# Shaping a minibinder against a bacterial TIM barrel

The target was a bacterial protein containing a xylose isomerase-like TIM barrel domain. The binding site spanned a short strand, the helices beside it and nearby loops.

Target sequence: MARDRFAFIRTLVELQDLLLNIGLANVGYVLDTFHWHCAEDSVEQILALDPASIASVDLNDARADLSRDAQIDGSRHLPLATGVIDLKSFLQALVQINYTGPIRAEPFNQALNDMDNEAALAATHKAMSAAFTLVR

The starting binder, 70 residues long: SEDDFLEDFLDRVRRLVRRDDSDDDRRFFFSPGPDDGELVFVFVLRDKKKDKYKFRAFDEDGNEIEVDDN

Predicted starting complex, target first:
């Protein structure tokens, strides 16, 4: 079985619709730290990407109580909550290729989902700010 | 300029949110600022009752930045 080495590909919907009407293939990647980690993808694979081909980035962490192969796609953490995913190496690669597009928190985390909006905002802002201190 | 960057980023987030058929009420986006500047955070709330979105922007320290909802 070939291991999935690509992050989820998610194209910009508006641009994709326009390019499909002209007959051009739309190429855009969604880079997801969870899938990058679970697939054992490399920093070199990120460094080889054209940053314009990256539509967005999903940032998260993985459960520390599960092995890599046992991770559950719908059960993750905010960045740095567990330290399982090597976020520093991932983010350093994005800085090196000068990626400046959107980055989304994608924690798929029930405790966060149960928070009210202000609490969820504060927790997510804190986690994402802490993640970016890794590459300053 | 930083104002041009923020407006462009907000416009991209608005387009992504409005075209996405996800049922997710809360979305969190951020981007590094230009020239190694501060991170900008955007929090998106969907009001399902009115089928409307509220956009709130924050700087790296957590201070809210005034944004145009339109």
């Amino acid at each position: 079985m070939a291991r999935d080495r690509f992050a989820f590909i998610r194209t910009l919907v508006e641009l994709q619709d326009l390019l499909l009407n002209i007959g051009l293939a739309n190429v855009g990647y969604v880079l997801d730290t969870f899938h990058w980690h679970c697939a054992e993808d490399s920093v070199e694979q990120i460094l080889a990407l054209d940053p314009a081909s990256i539509a967005s980035v999903d940032l998260n962490d993985a459960r520390a109580d599960l092995s890599r192969d046992a991770q559950i796609d719908g059960s993750r953490h905010l960045p740095l909550a567990t330290g399982v995913i090597d976020l520093k190496s991932f983010l350093q690669a994005l800085v090196q290729i000068n990626y400046t597009g959107p980055i989304r928190a994608e924690p798929f985390n029930q405790a966060l989902n149960d928070m009210d909006n202000e609490a969820a905002l504060a927790a997510t802002h804190k986690a994402m700010s802490a993640a970016f201190t890794l590459v300053r | 300029s930083e104002d041009d960057f923020l407006e462009d980023f907000l416009d991209r987030v608005r387009r992504l949110v409005r075209r996405d058929d996800s049922d997710d009420d809360r979305r969190f986006f951020f981007s590094p600022g230009p020239d190694d500047g501060e991170l900008v955070f955007v929090f998106v709330l969907r009001d399902k009752k009115k089928d409307k979105y509220k956009f709130r922007a924050f700087d790296e320290d957590g201070n809210e930045i005034e944004v145009d909802d339109n």

All structures and binding effects described here were computed, and none was measured. Each trial made substitutions in the working design, the best binder up to that point. Substituted residues always belong to the binder, and their contact partners to the target.

## Trial 1: R26Y+G62M

Binder loop residue Arg26 hydrogen-bonded to the target's Asn117 and the backbone of Leu112, Met115 and Asp116, while Gly62 grazed His125. The predicted call on replacing both was sharply reduced binding. No reliable pose emerged. Losing arginine's hydrogen bonds was a plausible cause, but neither substitution was isolated.

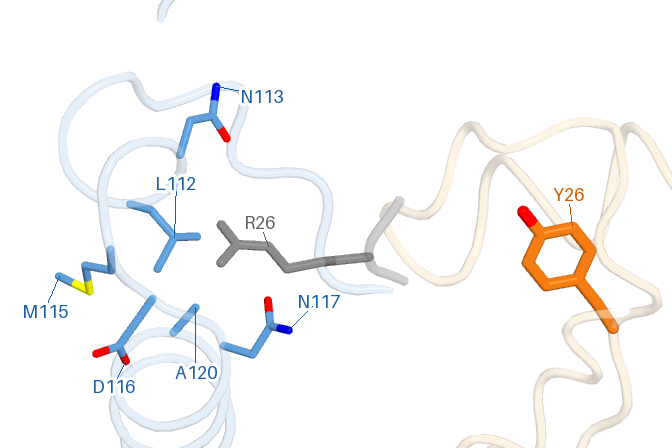
R26Y overlaid on the earlier pose, with the old side chain gray, the new one orange and target residues, including Leu112 and Asn117, blue. In every panel, a dashed line is a polar contact in that particular model; only those that persist from model to model count as bonds in the text.

## Trial 2: E60Q

Glu60, in a binder loop, formed a salt bridge with target Arg136. The takeaway was that predicted binding held steady, and the substitution was not kept. Glutamine only brushed His125, Ser129 and Arg136, suggesting that the bridge contributed little.

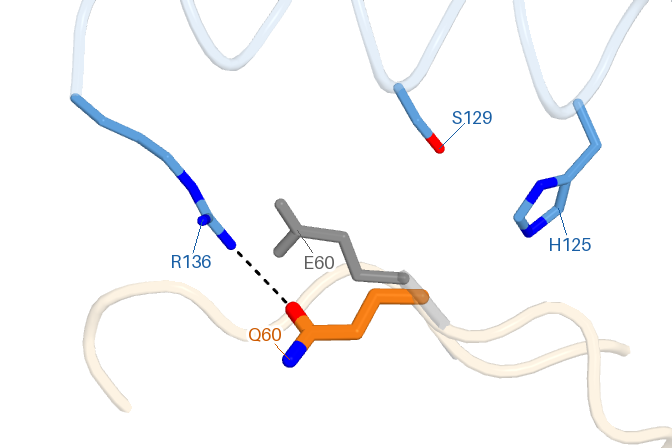
E60Q beside target His125, Ser129 and Arg136.

## Trial 3: F28V+F30L+G62L

On the binder's first strand, Phe28 lay against target Ala120, Leu121 and Thr124, and Phe30 against Leu59, Ile103, Met128 and Phe132. Their backbones paired with Ala105 and Ile103, while loop residue Gly62 skimmed His125. With the working design as the baseline, the substitutions greatly lowered predicted affinity. The binder could not be placed reliably, perhaps because smaller side chains underfilled this hydrophobic surface, though G62L may have contributed.

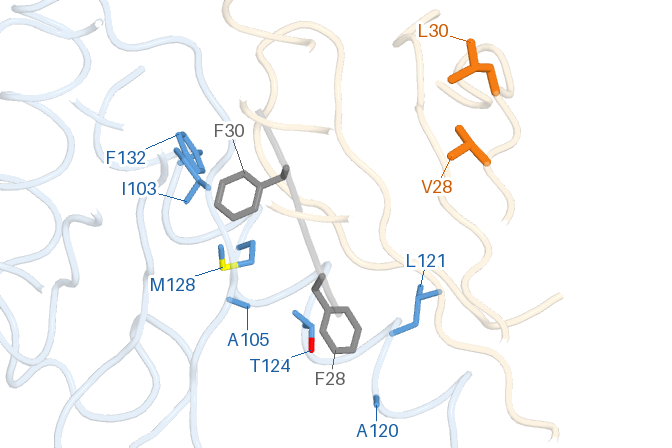
F28V and F30L overlaid on the earlier pose, near target Ile103, Leu121, Thr124 and Met128.

## Trial 4: F29M

Phe29, on the same strand, rested against target Arg104. Relative to the working design, methionine made a poorer predicted binder. Its pose was uncertain, but a flexible chain may have been a weak replacement for a flat ring against arginine.

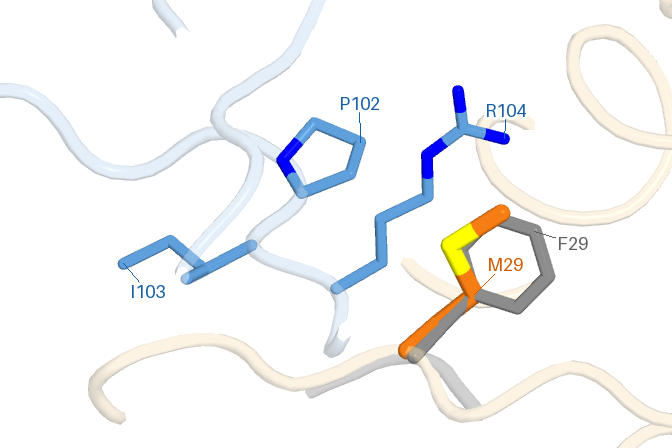
F29M with target Pro102, Ile103 and Arg104.

## Trial 5: S31G+G33L

Strand residue Ser31 hydrogen-bonded to the backbone of target Thr100, while Gly33, in the following loop, had no lasting contact. The pair was flagged for a large predicted affinity gain and entered the working design.

Gly31 gave up the hydrogen bond, but Leu33 nestled against Val95, Ile103 and Phe132. Among other new contacts, binder Asp20 formed a salt bridge with target Arg104. Covering the hydrophobic patch probably helped, although this trial alone could not divide the credit.

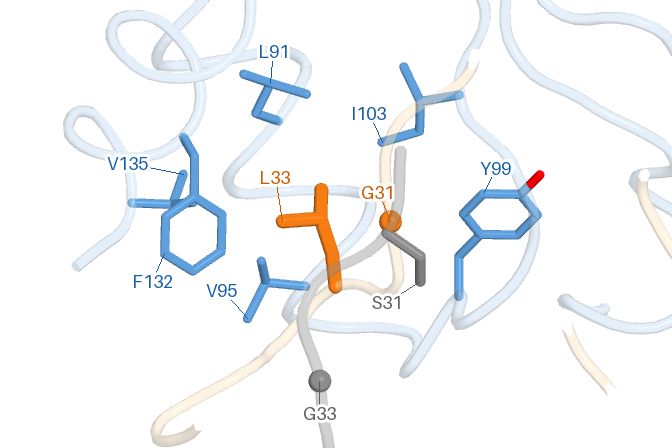
S31G+G33L, with the old binder overlaid on the new pose, near target Val95, Ile103 and Phe132.

## Trial 6: D3S

Asp3, early in the binder's helix, had no persistent target contact. After the substitution, computed affinity held, and the working design kept aspartate. Serine found no partner either, which likely explained the indifference.

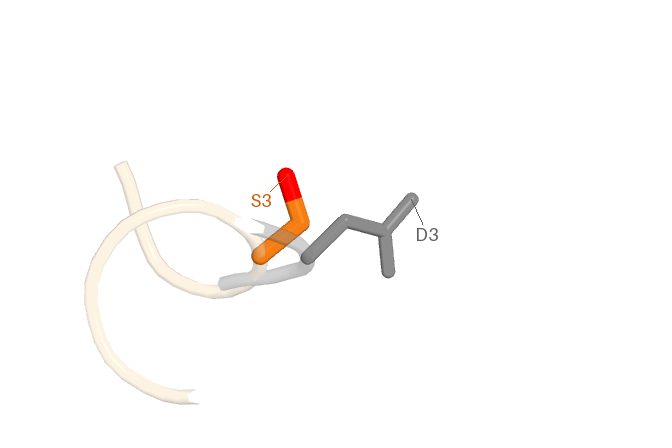
D3S, with no target residue near enough to draw.

## Trial 7: R26I+L33Y

Arg26 hydrogen-bonded to target Leu112, Met115 and Asn117, and Leu33 covered Val95, Ile103 and Phe132. The prediction for this pair was much weaker binding. There was no dependable pose to inspect. Isoleucine cannot make side-chain hydrogen bonds, and tyrosine may have been too bulky for the patch, so either could have been responsible.

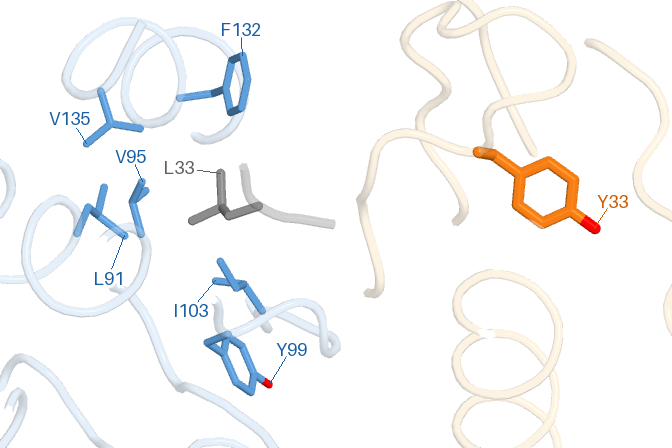
L33Y overlaid on the earlier pose, among target Val95, Ile103 and Phe132.

## Trial 8: R19Q

Arg19, in the binder's helix, lightly touched target Asn26 and Val27. The upshot was essentially unchanged predicted binding, so arginine stayed. Glutamine still brushed Asn26, and binder Val13 settled against target Pro102. Position 19 seemed peripheral.

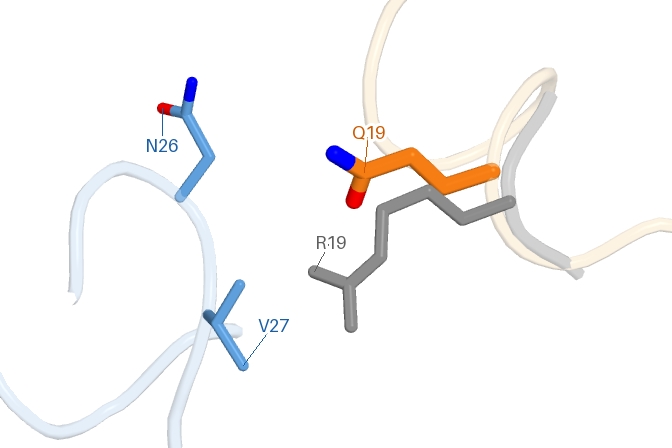
R19Q near target Asn26 and Val27.

## Trial 9: R12L+D20Y+R26W

Helix residue Arg12 skimmed target Ile54, Ala55 and Pro102. In the following loop, Asp20 paired with Arg104, and Arg26 bonded to Leu112, Met115 and Asn117. Against the working design, the substitutions lowered modelled affinity steeply. No trustworthy pose remained. Trading charged loop residues for large aromatics may have removed useful polar anchors, but the individual effects were unresolved.

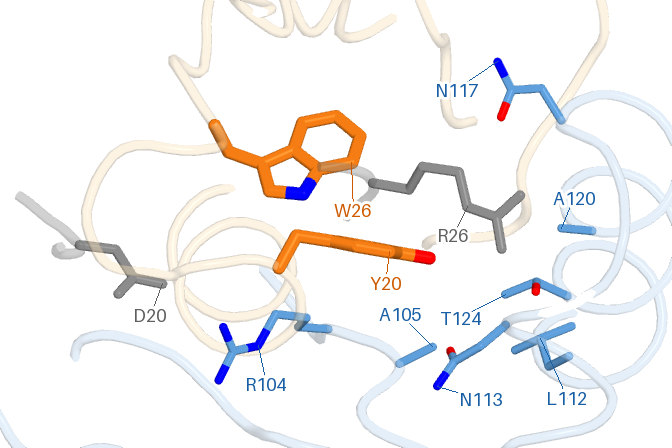
D20Y and R26W overlaid on the earlier pose, near target Arg104, Leu112 and Asn117.

## Trial 10: L33Q

Leu33 sat on the target's Val95, Ile103 and Phe132. Compared with the working design, the glutamine variant was a weaker predicted binder. Gln33 made no lasting contact. Since glutamine is similar in size but polar, this single substitution suggested that leucine's hydrophobicity mattered.

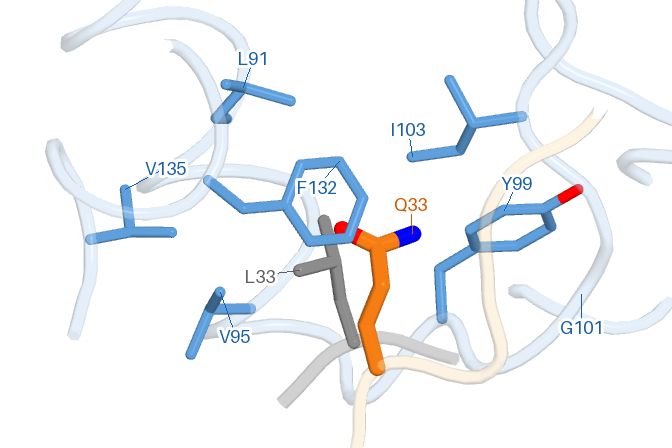
L33Q with target Val95, Ile103 and Phe132.

## Trial 11: F41N

Phe41, on the binder's second strand, lay across target His125 and Met128. The substitution drew a flag for a predicted affinity loss. Asparagine retained His125 but lost Met128, probably being too short and polar to cover that helix face.

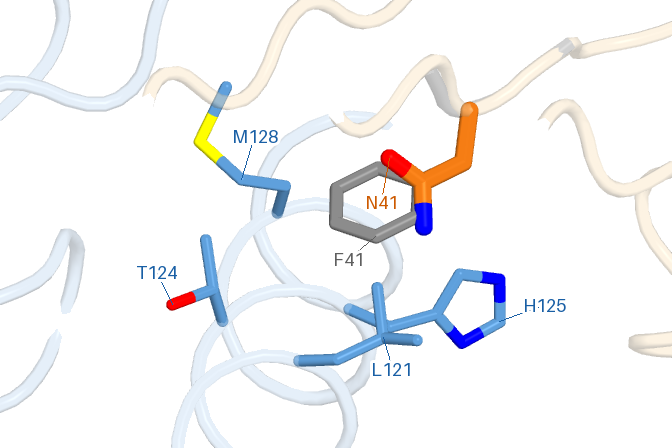
F41N facing target His125 and Met128.

## Trial 12: P32M

Pro32 ended the binder's first strand, against target Thr100. As a result of the substitution, predicted affinity increased, and Met32 joined the working design.

Methionine itself only grazed Gly101 and Phe132, but the pose moved. Binder Arg26 lost its hydrogen bonds, binder Arg27 bonded to the backbone of target Leu112, and binder Asp25 bridged to target Arg104, albeit near the like-charged Glu106. Binder Phe29 now paired with target Ala105, as Phe28 originally had. Removing proline, which restricts the backbone, may have let the strand slide by one residue.

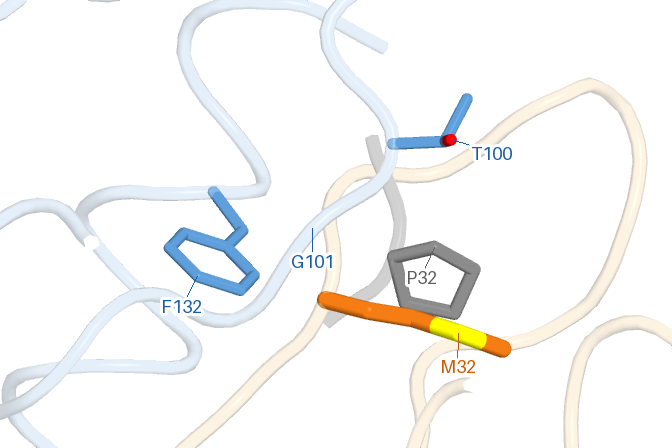
P32M near target Thr100, Gly101 and Phe132.

## Trial 13: V13I

Val13, in the binder's helix, just reached target Pro102. The predicted verdict on isoleucine was reduced binding. It packed more fully on Pro102, but binder Asp25 lost its bridge to target Arg104. The added bulk may have nudged the interface out of alignment.

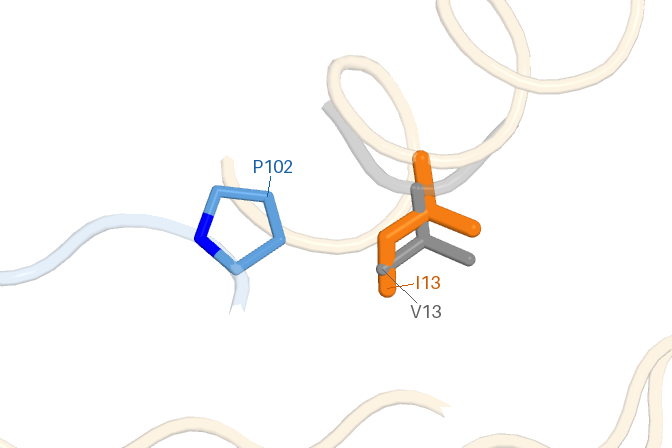
V13I beside target Pro102.

## Trial 14: D20E

Loop residue Asp20 formed a salt bridge with target Arg104. The takeaway here was that modelled binding deteriorated. Glutamate kept the bridge, but the pose shifted: binder Asp25 lost Arg104, and binder Arg26 replaced Arg27 at target Leu112. Side-chain length apparently mattered even with the charge preserved.

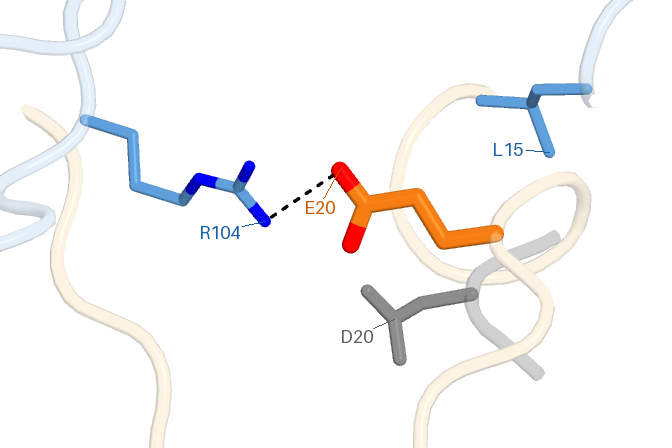
D20E with target Leu15 and Arg104.

## Trial 15: D20S+M32P+L33G

Asp20 paired with target Arg104, Met32 brushed Gly101 and Phe132, and Leu33 covered the hydrophobic patch. Taking the working design as the baseline, predicted affinity fell a long way. Ser20 and Gly33 had no stable partners, Pro32 returned to Thr100, and the pose shifted to restore binder Arg26's earlier bonds. Losing the Arg104 bridges and the leucine packing together was a likely cause.

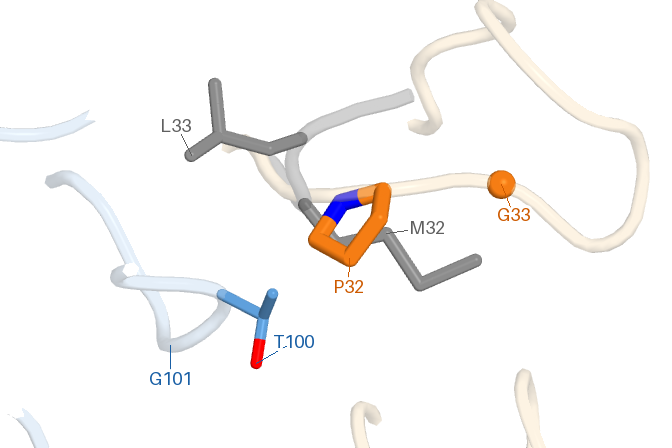
M32P and L33G, with the old binder overlaid on the new pose, near target Thr100 and Gly101.

## Trial 16: F9M+F29Y+E60K

Helix residue Phe9 rested on target Pro102, and Glu60 bridged to Arg136. Phe29 paired with Ala105 and lay against Thr124, His125 and Met128. Relative to the working design, this variant was predicted to be a poorer binder. Met9 moved to Gly101, Tyr29 only skimmed Ile103 and Arg104, and Lys60 lost contact. Tyrosine's hydroxyl may have fitted badly against the helix, though the other substitutions could have shared the blame.

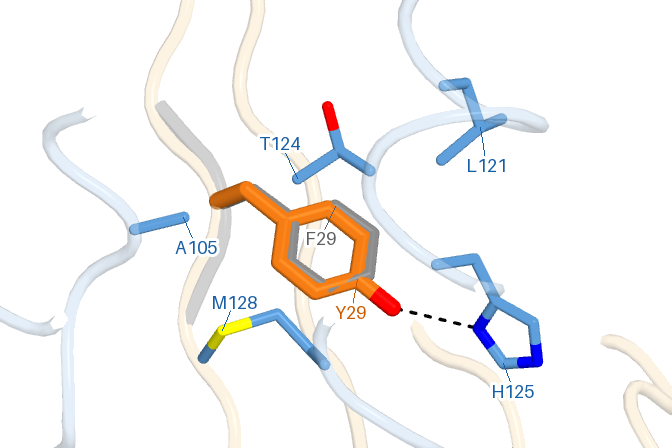
F29Y with target Ala105, Thr124, His125 and Met128.

## Trial 17: R12L+F30Y+L39S

Arg12 leaned on target Pro102, Phe30 on Pro102 and Arg104, and loop residue Leu39 on Phe132 and Arg136. The flag was for a predicted affinity gain, and all three substitutions were carried forward.

Leu12 and Tyr30 kept their predecessors' partners, while Ser39 retained Phe132. Binder Phe29 and Leu33 gained target Leu121 and Val135, respectively, and binder Glu60 made a backbone hydrogen bond to Ser129. Snugger overall seating may have explained the gain, which could not be assigned to any one substitution.

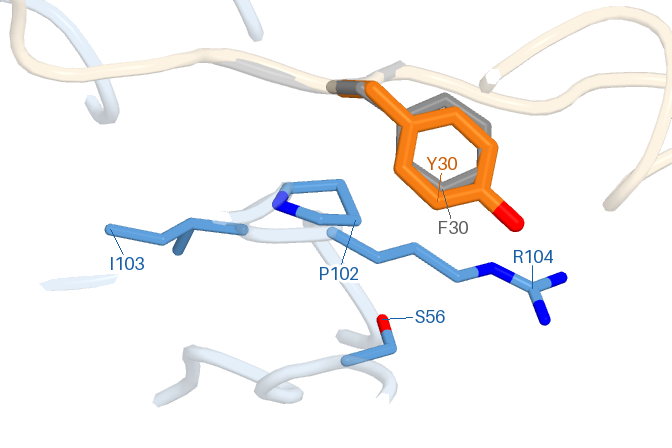
F30Y beside target Pro102 and Arg104.

## Trial 18: F41H

Phe41 now spanned target His125, Met128, Ser129 and Phe132. With histidine in its place, computed affinity decreased. His41 held only His125 and Phe132, and binder Phe29 lost target Leu121. As with asparagine, a smaller, more polar side chain seemed unable to cover Met128.

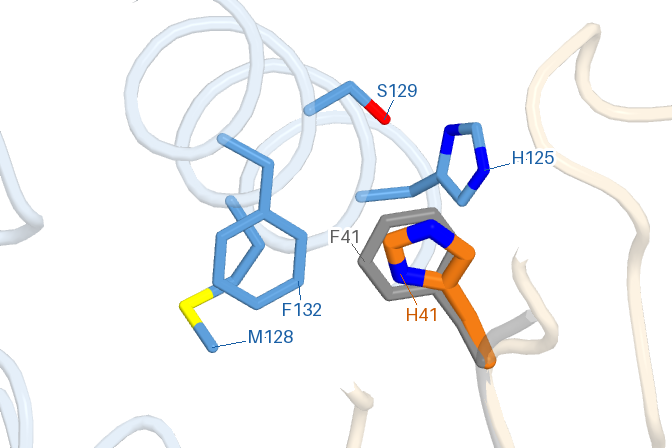
F41H facing target His125, Met128, Ser129 and Phe132.

## Trial 19: F9L+F28Y

Phe9 sat against target Pro102, and Phe28 against Arg104. The predicted call was weaker binding. Leu9 scarcely reached Pro102, and although Tyr28 stayed on Arg104, binder Asp20 and Asp25 lost their bridges to it. Either thinner packing or disturbance around that arginine could have been the cause.

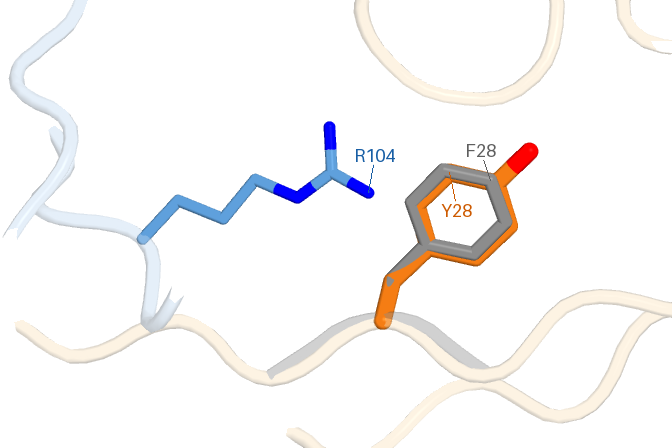
F28Y beside target Arg104.

## The final design

The best design came from trial 17 and carried R12L+F30Y+S31G+P32M+G33L+L39S. It was predicted to bind far better than the starting binder, with a confidently modelled interface.

Final sequence: SEDDFLEDFLDLVRRLVRRDDSDDDRRFFYGMLPDDGESVFVFVLRDKKKDKYKFRAFDEDGNEIEVDDN

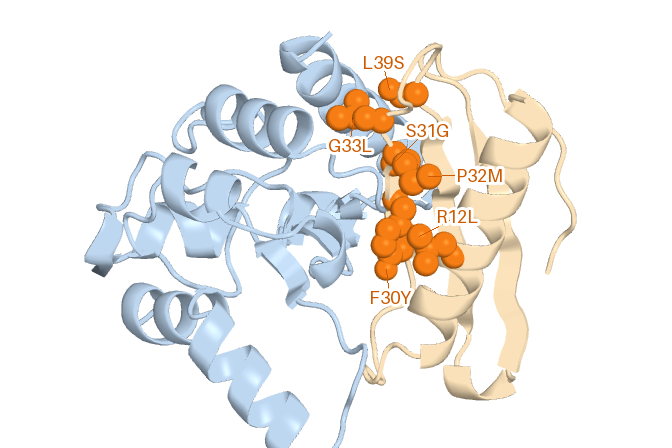
The final complex, with the target pale blue, the binder pale orange and side chains that differ from the start as orange spheres.

## What this target wants from a binder

The predictions favored a binder strand paired with the target's Ile103 and Ala105, through the backbones of Gly31 and Phe29, with methionine preferred over proline at position 32. Hydrophobic side chains flanked this pairing: binder Phe29 and Phe41 covered the target helix around Met128, Leu33 occupied the patch by Ile103 and Phe132, and Phe9, Leu12 and Leu16 gathered on Pro102.

Among polar contacts, the favored design met target Arg104 with the short acids Asp20 and Asp25, alongside the rings of Phe28 and Tyr30. It also offered an arginine, finally Arg27, to the target backbone at Leu112 and Met115. Binder positions 3, 19 and 60 tolerated the neutral polar replacements tried.

The predictions argued against polar residues at binder positions 33 and 41, replacing Phe29, and extra bulk at 13 or extra length at 20. Even conservative substitutions could keep a local contact while costing others across the interface.